# Designing a minibinder against a retropepsin-like protease

The target is a retropepsin-like aspartic protease from Catalimonadaceae.

Target sequence: MKRFFALMLLSALCSAQMTFAQVSPIKIKKLNSKPIVEAKLNGKKAYFLLDTGSDITVLHDENAKHFDFKIKRMVSPQRVAGIHGNVNNMNRAYGLKLELGDLPIKIPFFTYDLSSVIQAIHSSTLLRISGIIGSDVMIKYGFIIDYKEELVHMESPTMATVAQADVDQTNYR

Starting binder sequence: EESEEEIREEVEEMEIELEHYFFYFFRHGQFEIAAATAQLLEMVRRNRNMSRAERRFIREEKEELFHLMVAVLAARQ

Backbone model:
């Protein structure tokens, strides 16, 4: 009787421990007007501005060589202004792996000319950002920006996605 | 020409991009576009071994969704 209870208790404890050790928060590198965080882009250090006012995440288009990613030019049939002034230069990027701490970020990557934003931020912070993380990432990964502790908490949808992918594979013909 | 791994990577990338467009259009009140996007997303989720013709169809629809997103971004300026 005691052996069965001990075995059941040990099994429950192992399961509980596995569910709590998922995503460590990341530090805010600089907190001036908006948080700047350190990331890895194709394994190289990069700085990103967190901007809740941006609907999408964008990379600076001139960084393609440095980070070794590819830009697919997209042709707009009409002239439109973008979130940062020049929508006609927005393109799709491929060959990218973005990591915040240990968390891989799975989104489509877009490029934009961020030269003015980069210069403005560099003037006040001495940091050169490589891109802007927008609400698309923040919503998908459940960001909590803790200004007091200067931390960003995140959630991983990857465990749910892995379980869903396993079910989908069993349904393949 | 294309390996099975290359096809799976493309289909995964398609799913990620379509999911992004769905939430983007839903969040911005473009419910007809979001519904159309959800149908495309369902097609990709149901068939991970998409034919070349099916992948071409999804690529063309993704490019249209990109242009629609750009138009919505511009209209908010």
């Amino acid at each position: 009787m005691k052996r069965f209870f001990a075995l059941m208790l040990l099994s429950a404890l192992c399961s509980a421990q596995m569910t709590f050790a998922q995503v460590s928060p990341i530090k805010i590198k600089k907190l001036n007007s908006k948080p700047i965080v350190e990331a890895k882009l194709n394994g190289k250090k990069a700085y990103f501005l967190l901007d809740t006012g941006s609907d999408i995440t964008v990379l600076h288009d001139e960084n393609a060589k440095h980070f070794d990613f590819k830009i697919k030019r997209m042709v707009s049939p009409q002239r439109v202004a973008g979130i940062h002034g020049n929508v006609n230069n927005m393109n799709r990027a491929y060959g990218l792996k973005l990591e915040l701490g240990d968390l891989p970020i799975k989104i489509p990557f877009f490029t934009y000319d961020l030269s003015s934003v980069i210069q403005a931020i560099h003037s006040s912070t001495l940091l050169r950002i490589s891109g802007i993380i927008g609400s698309d990432v923040m919503i998908k990964y459940g960001f909590i920006i803790d200004y007091k502790e200067e931390l960003v908490h995140m959630e991983s949808p990857t465990m749910a996605t892995v379980a869903q992918a396993d079910v989908d594979q069993t349904n393949y013909r | 020409e294309e390996s099975e791994e290359e096809i799976r990577e493309e289909v995964e990338e398609m799913e990620i991009e379509l999911e992004h467009y769905f939430f983007y259009f839903f969040r911005h009140g473009q419910f007809e576009i979001a519904a159309a996007t959800a149908q495309l997303l369902e097609m990709v989720r149901r068939n991970r071994n998409m034919s070349r013709a099916e992948r071409r169809f999804i690529r063309e629809e993704k490019e249209e969704l990109f242009h629609l997103m750009v138009a919505v971004l511009a209209a908010r300026q």

Every structure and effect on binding described here comes from computation, not from measurement.

## 1. Arg48 to Gln

The starting binder has no reliable placement on the target, so its contacts are unknown. What follows from changing its loop residue Arg48 to Gln?

Prediction: The candidate ranks about the same. Removing the charge leaves the placement uncertain, and the starting design remains the current lead.

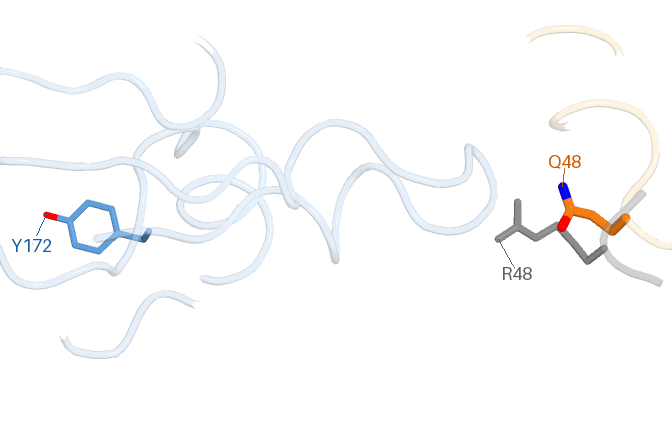
Binder Arg48 to Gln, with the old side chain gray, the new one orange and target Tyr172 blue. Each close-up shows one of several predicted models, with close polar atoms joined by dashes; the text counts only contacts that most of the models share.

## 2. His20 to Asn

Binder His20, in helix 1, also has no known partners. How does His20 to Asn fare?

Prediction: Predicted affinity falls, and histidine stays. With neither design convincingly docked, contacts cannot explain the difference.

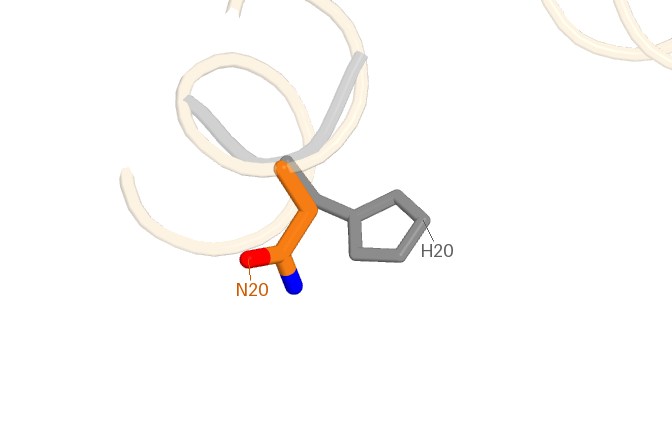
Binder His20 to Asn, with no target residue near enough to draw.

## 3. His67 to Phe

In binder helix 3, where contacts are equally uncertain, what does His67 to Phe do?

Prediction: It is predicted to strengthen binding, and this candidate becomes the current lead. The binder now has a defined position, with Phe67 against target Met74, Val75 and Ser76. A nonpolar ring probably suits this partly hydrophobic loop better than polar histidine.

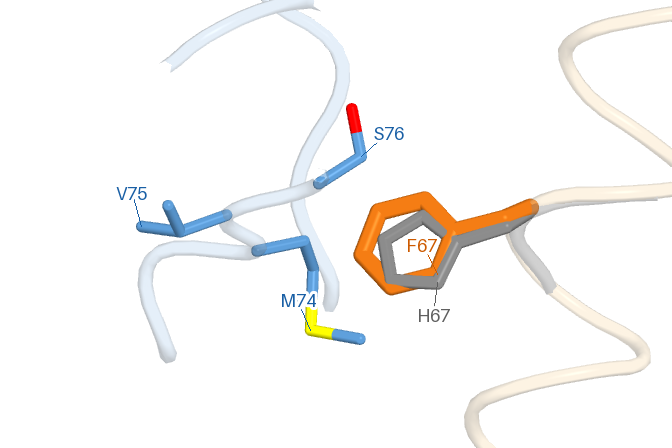
Binder His67 to Phe, with target Met74, Val75 and Ser76.

## 4. Phe66 to Trp, Phe67 to Leu, Leu73 to Phe

Binder Phe66 touches target Met74, Met90, Asn91, Arg92 and Phe110. Binder Phe67 covers the target's Met74 loop, and Leu73 meets target Ile56 and Met90. What if all three change size but stay hydrophobic?

Prediction: The candidate ranks lower and is dropped. Its placement becomes uncertain, suggesting that shape matters alongside hydrophobicity, though no single substitution can be blamed.

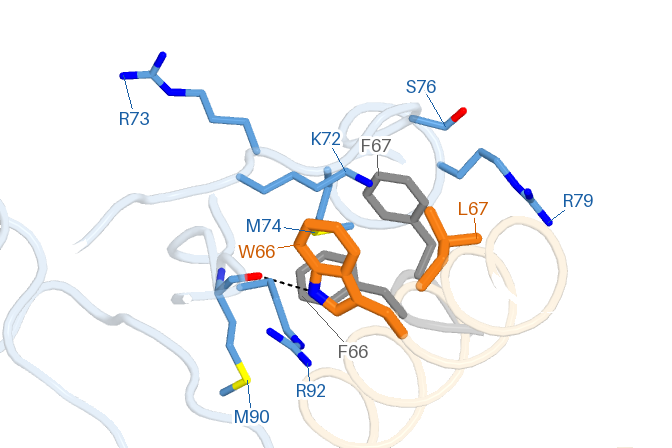
Binder Phe66 to Trp and Phe67 to Leu, with target residues including Met74, Ser76, Met90 and Arg92.

## 5. Glu17 to Gln, Phe22 to Tyr, Met69 to Gly

Binder Glu17 forms a salt bridge with target Arg92 and touches Pro108. Binder Phe22 has no steady partner, while Met69 rests on target Phe110. Where does this combination rank?

Prediction: It ranks far lower, without a dependable docking position, and is discarded. Glutamine cannot form the salt bridge, and glycine removes packing and can loosen a helix; either may contribute.

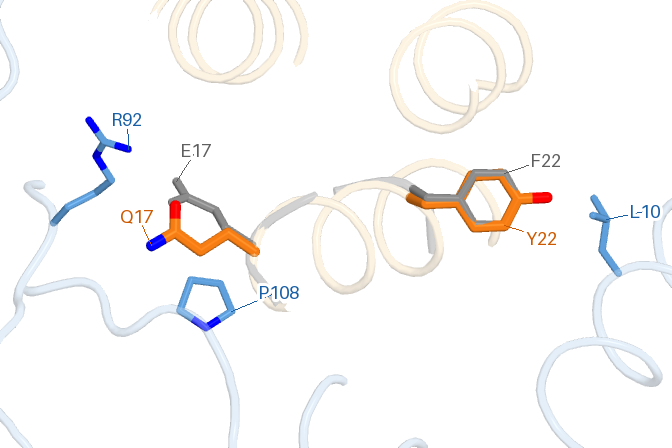
Binder Phe22 to Tyr and Glu17 to Gln, with target Leu10, Arg92 and Pro108.

## 6. Arg45 to Tyr, Phe67 to Val, Val70 to Phe

On the binder, Arg45 makes no lasting contact, Phe67 lies on the target's Met74 loop, and Val70 grazes target Val87, Asn88 and Met90. What comes of redistributing the aromatic rings?

Prediction: Predicted affinity falls sharply, so the current lead stands. No clear binding arrangement emerges. Valine may cover the loop poorly, or Phe70 may crowd the interface.

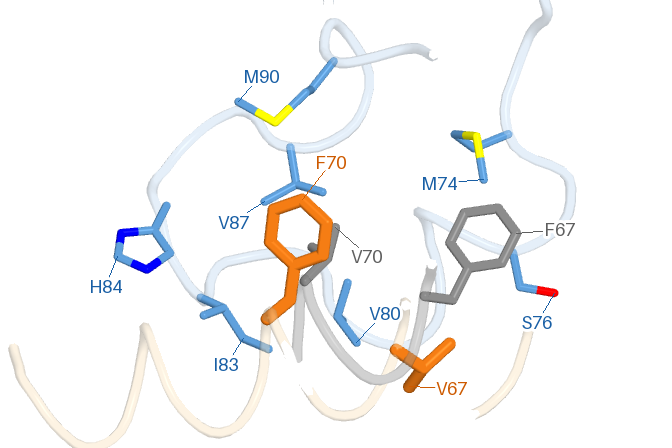
Binder Phe67 to Val and Val70 to Phe, with target residues including Met74, Ser76, Val87 and Met90.

## 7. His20 to Tyr

In the current lead, His20 touches target Pro108 and Phe110 and hydrogen-bonds to Asp136. How does tyrosine compare?

Prediction: This candidate is predicted to bind far better and becomes the current lead. Tyr20 keeps those contacts, including the hydrogen bond, and adds target Ile107. Its larger ring plausibly covers more hydrophobic surface while its hydroxyl satisfies the aspartate.

Elsewhere, binder Val70 settles against target Val87, while binder Tyr21 and Tyr24 lose their packing on target Phe110 and Asp55, respectively. Binder Lys62 is no longer near target Arg92, which may ease charge repulsion.

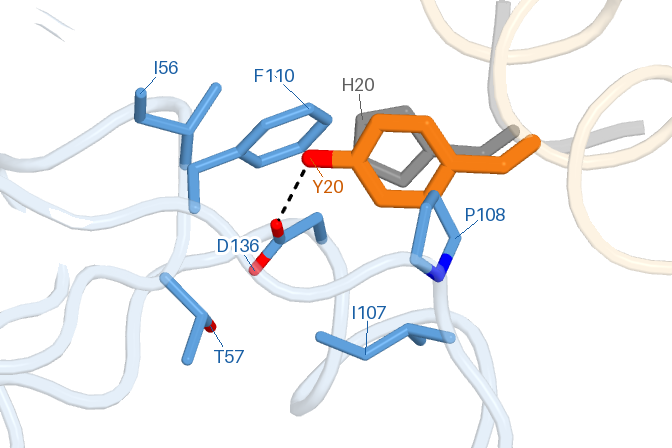
Binder His20 to Tyr, with target residues including Ile107, Pro108, Phe110 and Asp136.

## 8. Tyr21 to His, Arg45 to Ala, Val70 to Asn

Binder Tyr21 and Arg45 only brush target Phe110 and Asn171, respectively, while Val70 rests on target Val87. What happens when all three change?

Prediction: The set is predicted to weaken binding greatly and is not kept. The binder docks differently, with His21 on target Ala81 and no steady partner for Ala45 or Asn70. Polar asparagine may suit the target's valine poorly, but its effect is not isolated.

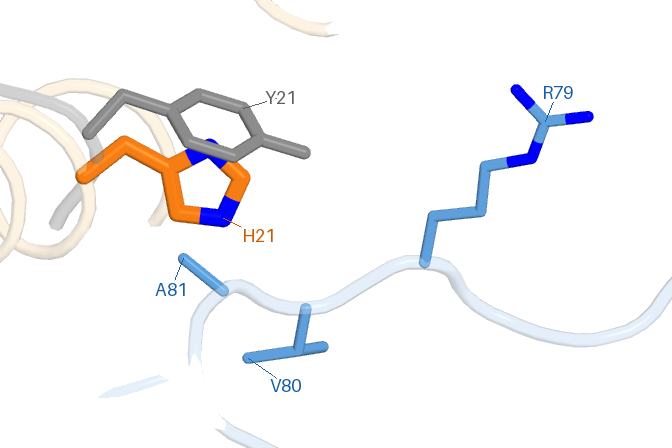
Binder Tyr21 to His, with target Arg79, Val80 and Ala81.

## 9. Glu42 to Gln

Binder Glu42, in helix 2, has no persistent target contact. Does removing its charge matter?

Prediction: Predicted affinity is essentially unchanged, and the current lead stays. Gln42 finds no partner either, although the binder shifts and its Val70 leaves target Val87.

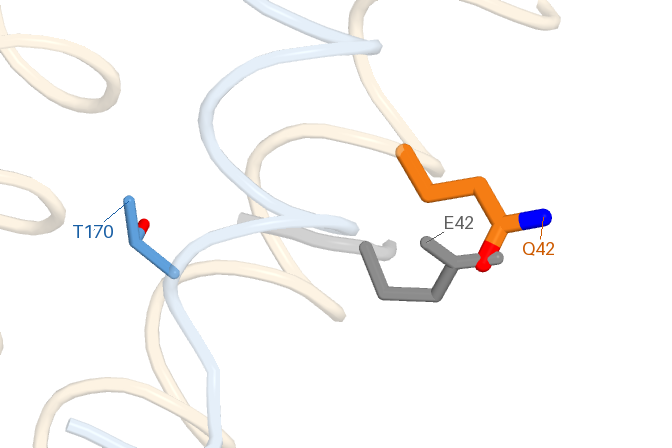
Binder Glu42 to Gln, with target Thr170.

## 10. Glu15 to Gly, Arg27 to Thr, Phe67 to Tyr

Binder Glu15 has no regular partner, Arg27 leans on target Ile139, and Phe67 spans target Met74 through Pro77. How do two shorter side chains and an added hydroxyl fare?

Prediction: The candidate is predicted to bind worse and is set aside. Tyr67 keeps the loop contacts and hydrogen-bonds to the backbone of target Val75, but neither Gly15 nor Thr27 engages the target. The binder shifts, separating its Ile16 from target Ile107 and its Leu73 from target Ile56. The lost packing may outweigh the new bond.

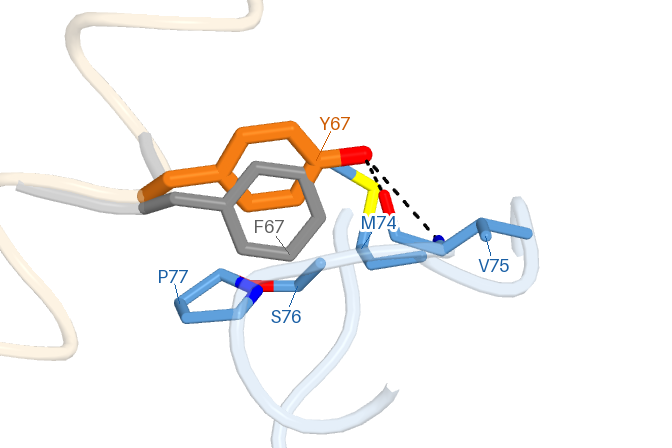
Binder Phe67 to Tyr, with target Met74, Val75, Ser76 and Pro77.

## 11. Arg45 to Gln, Phe66 to Gln, Met69 to Trp

Binder Arg45 skims target Asn171. Binder Phe66 and Met69 share target Phe110, and the former also meets target Met74, Met90 and Arg92. What does replacing them do?

Prediction: Predicted affinity falls steeply, and the candidate, which cannot be placed reliably, is dropped. A likely cause is disturbed packing around target Phe110, through polar Gln66, bulky Trp69 or both.

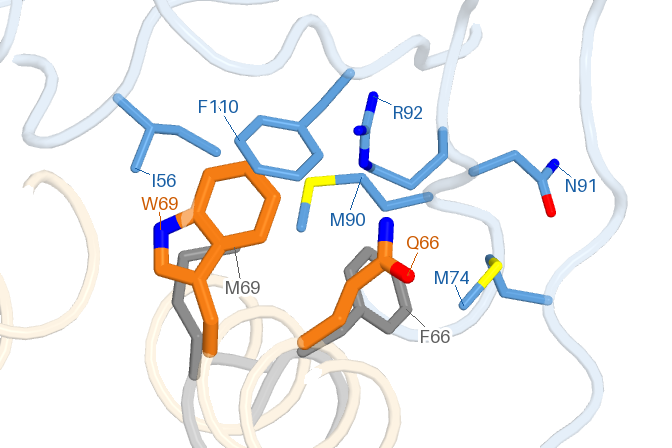
Binder Phe66 to Gln and Met69 to Trp, with target residues including Met74, Met90 and Phe110.

## 12. Glu42 to Asp

Binder Glu42 still lacks a steady partner. What if it keeps its charge but becomes shorter?

Prediction: The ranking hardly moves, so glutamate stays. Asp42 makes no lasting contact either, which probably explains the indifference.

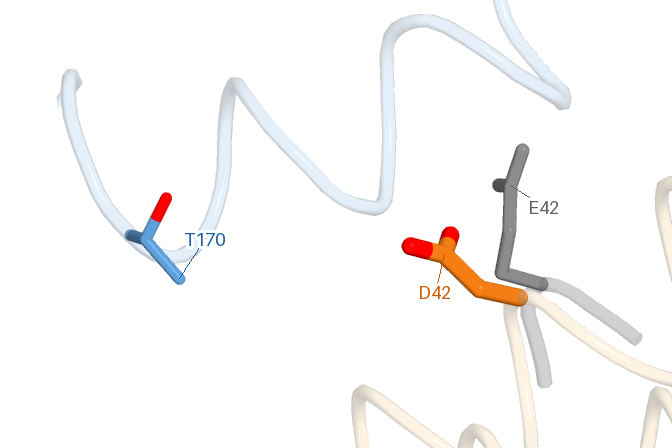
Binder Glu42 to Asp, with target Thr170.

## 13. Phe22 to Tyr, Phe23 to Asn, Gln39 to Arg

None of these binder residues consistently touches the target. What is the effect of making them more polar?

Prediction: Together they are predicted to strengthen binding, and all three enter the current lead. The new side chains also lack steady partners, so direct contacts do not explain the gain.

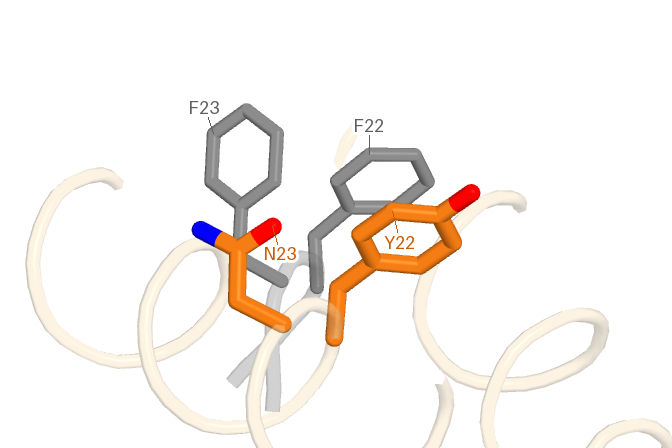
Binder Phe23 to Asn and Phe22 to Tyr, with no target residue close enough to show.

## 14. Tyr20 to Val, Phe66 to Tyr, Phe67 to Tyr

Binder Tyr20 engages target Ile107, Pro108, Phe110 and Asp136. Binder Phe66 sits against target Met74, Met90 and Phe110, and Phe67 against the Met74 loop. What if the first ring goes and the others gain hydroxyls?

Prediction: The candidate is predicted to bind far worse and is discarded. Its position is unresolved. Valine lacks tyrosine's reach and hydrogen bond, and the added hydroxyls may be costly to bury.

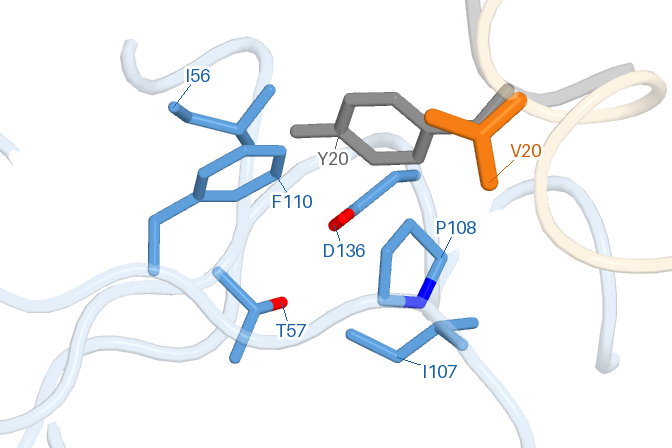
Binder Tyr20 to Val, with target residues including Ile107, Pro108, Phe110 and Asp136.

## 15. Glu42 to Gln

Binder Glu42, still without a target partner, now lies a helical turn from Arg39. How does Glu42 to Gln fare in this setting?

Prediction: It ranks about level with the current lead and is not adopted. Gln42 again has no stable contact.

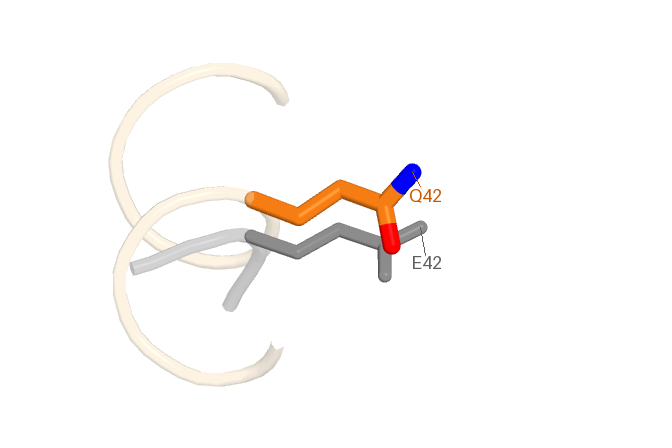
Binder Glu42 to Gln, with no target residue near enough to draw.

## 16. Phe26 to Arg, Glu42 to Gln, Glu64 to Lys

These binder residues, one in each helix, have no sustained target contacts. What follows from making the binder's net charge more positive?

Prediction: Predicted affinity rises, making this the current lead. None of the new residues steadily touches the target, but binder Ala74 now meets target Ile83. The effect may be indirect and cannot be assigned to one substitution.

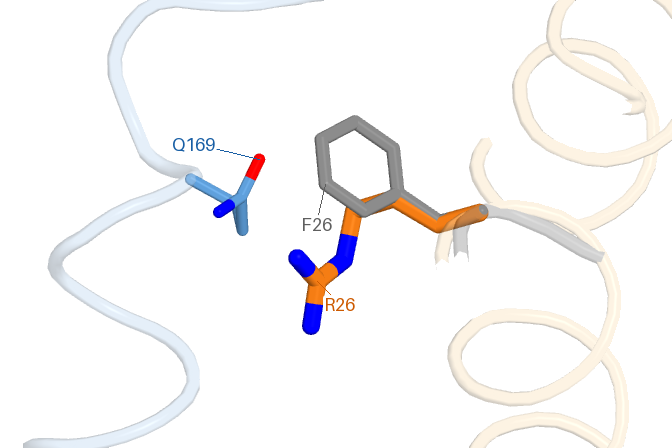
Binder Phe26 to Arg, with target Gln169.

## What this target wants from a binder

The best design is candidate 16, which has a confidently modelled interface and is predicted to bind far better than the start. It carries His20 to Tyr, Phe22 to Tyr, Phe23 to Asn, Phe26 to Arg, Gln39 to Arg, Glu42 to Gln, Glu64 to Lys and His67 to Phe.

Final binder sequence: EESEEEIREEVEEMEIELEYYYNYFRRHGQFEIAAATARLLQMVRRNRNMSRAERRFIREEKEKLFFLMVAVLAARQ

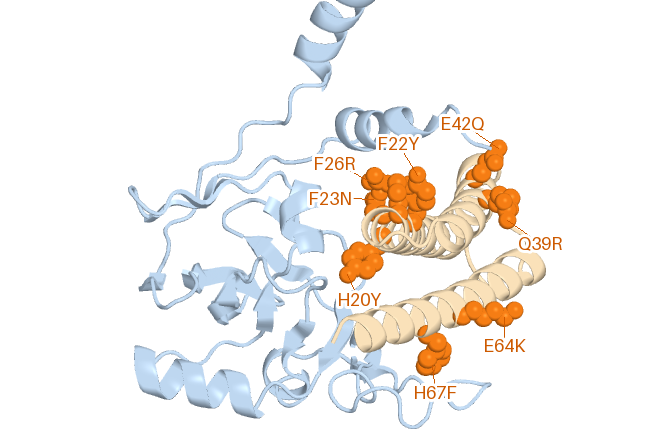
The final complex, with the target pale blue, the binder pale orange and side chains that differ from the start as orange spheres.

The predictions favor an interface carried by binder helices 1 and 3. The clearest evidence, from single substitutions, supports tyrosine at 20, covering target Ile107, Pro108 and Phe110 while hydrogen-bonding to Asp136, and phenylalanine at 67, against the target loop from Met74 to Pro77.

They also favor keeping hydrophobic binder Phe66, Met69, Val70 and Leu73, which together cover target Ile56, Met74, Val87, Met90 and Phe110, although these were only changed in combinations. Polar contacts complete the final model: binder Glu17 and Arg76 form salt bridges with target Arg92 and Asp55, respectively, and binder Tyr22 now hydrogen-bonds to target Tyr172. Their individual worth is untested.

Binder position 42 tolerates Glu, Asp or Gln, and polar or positive residues outside the interface can accompany predicted gains. The predictions favor avoiding combinations that strip the rings from positions 20 and 67, or that bring glycine, polar groups or extra bulk into the hydrophobic face of helix 3.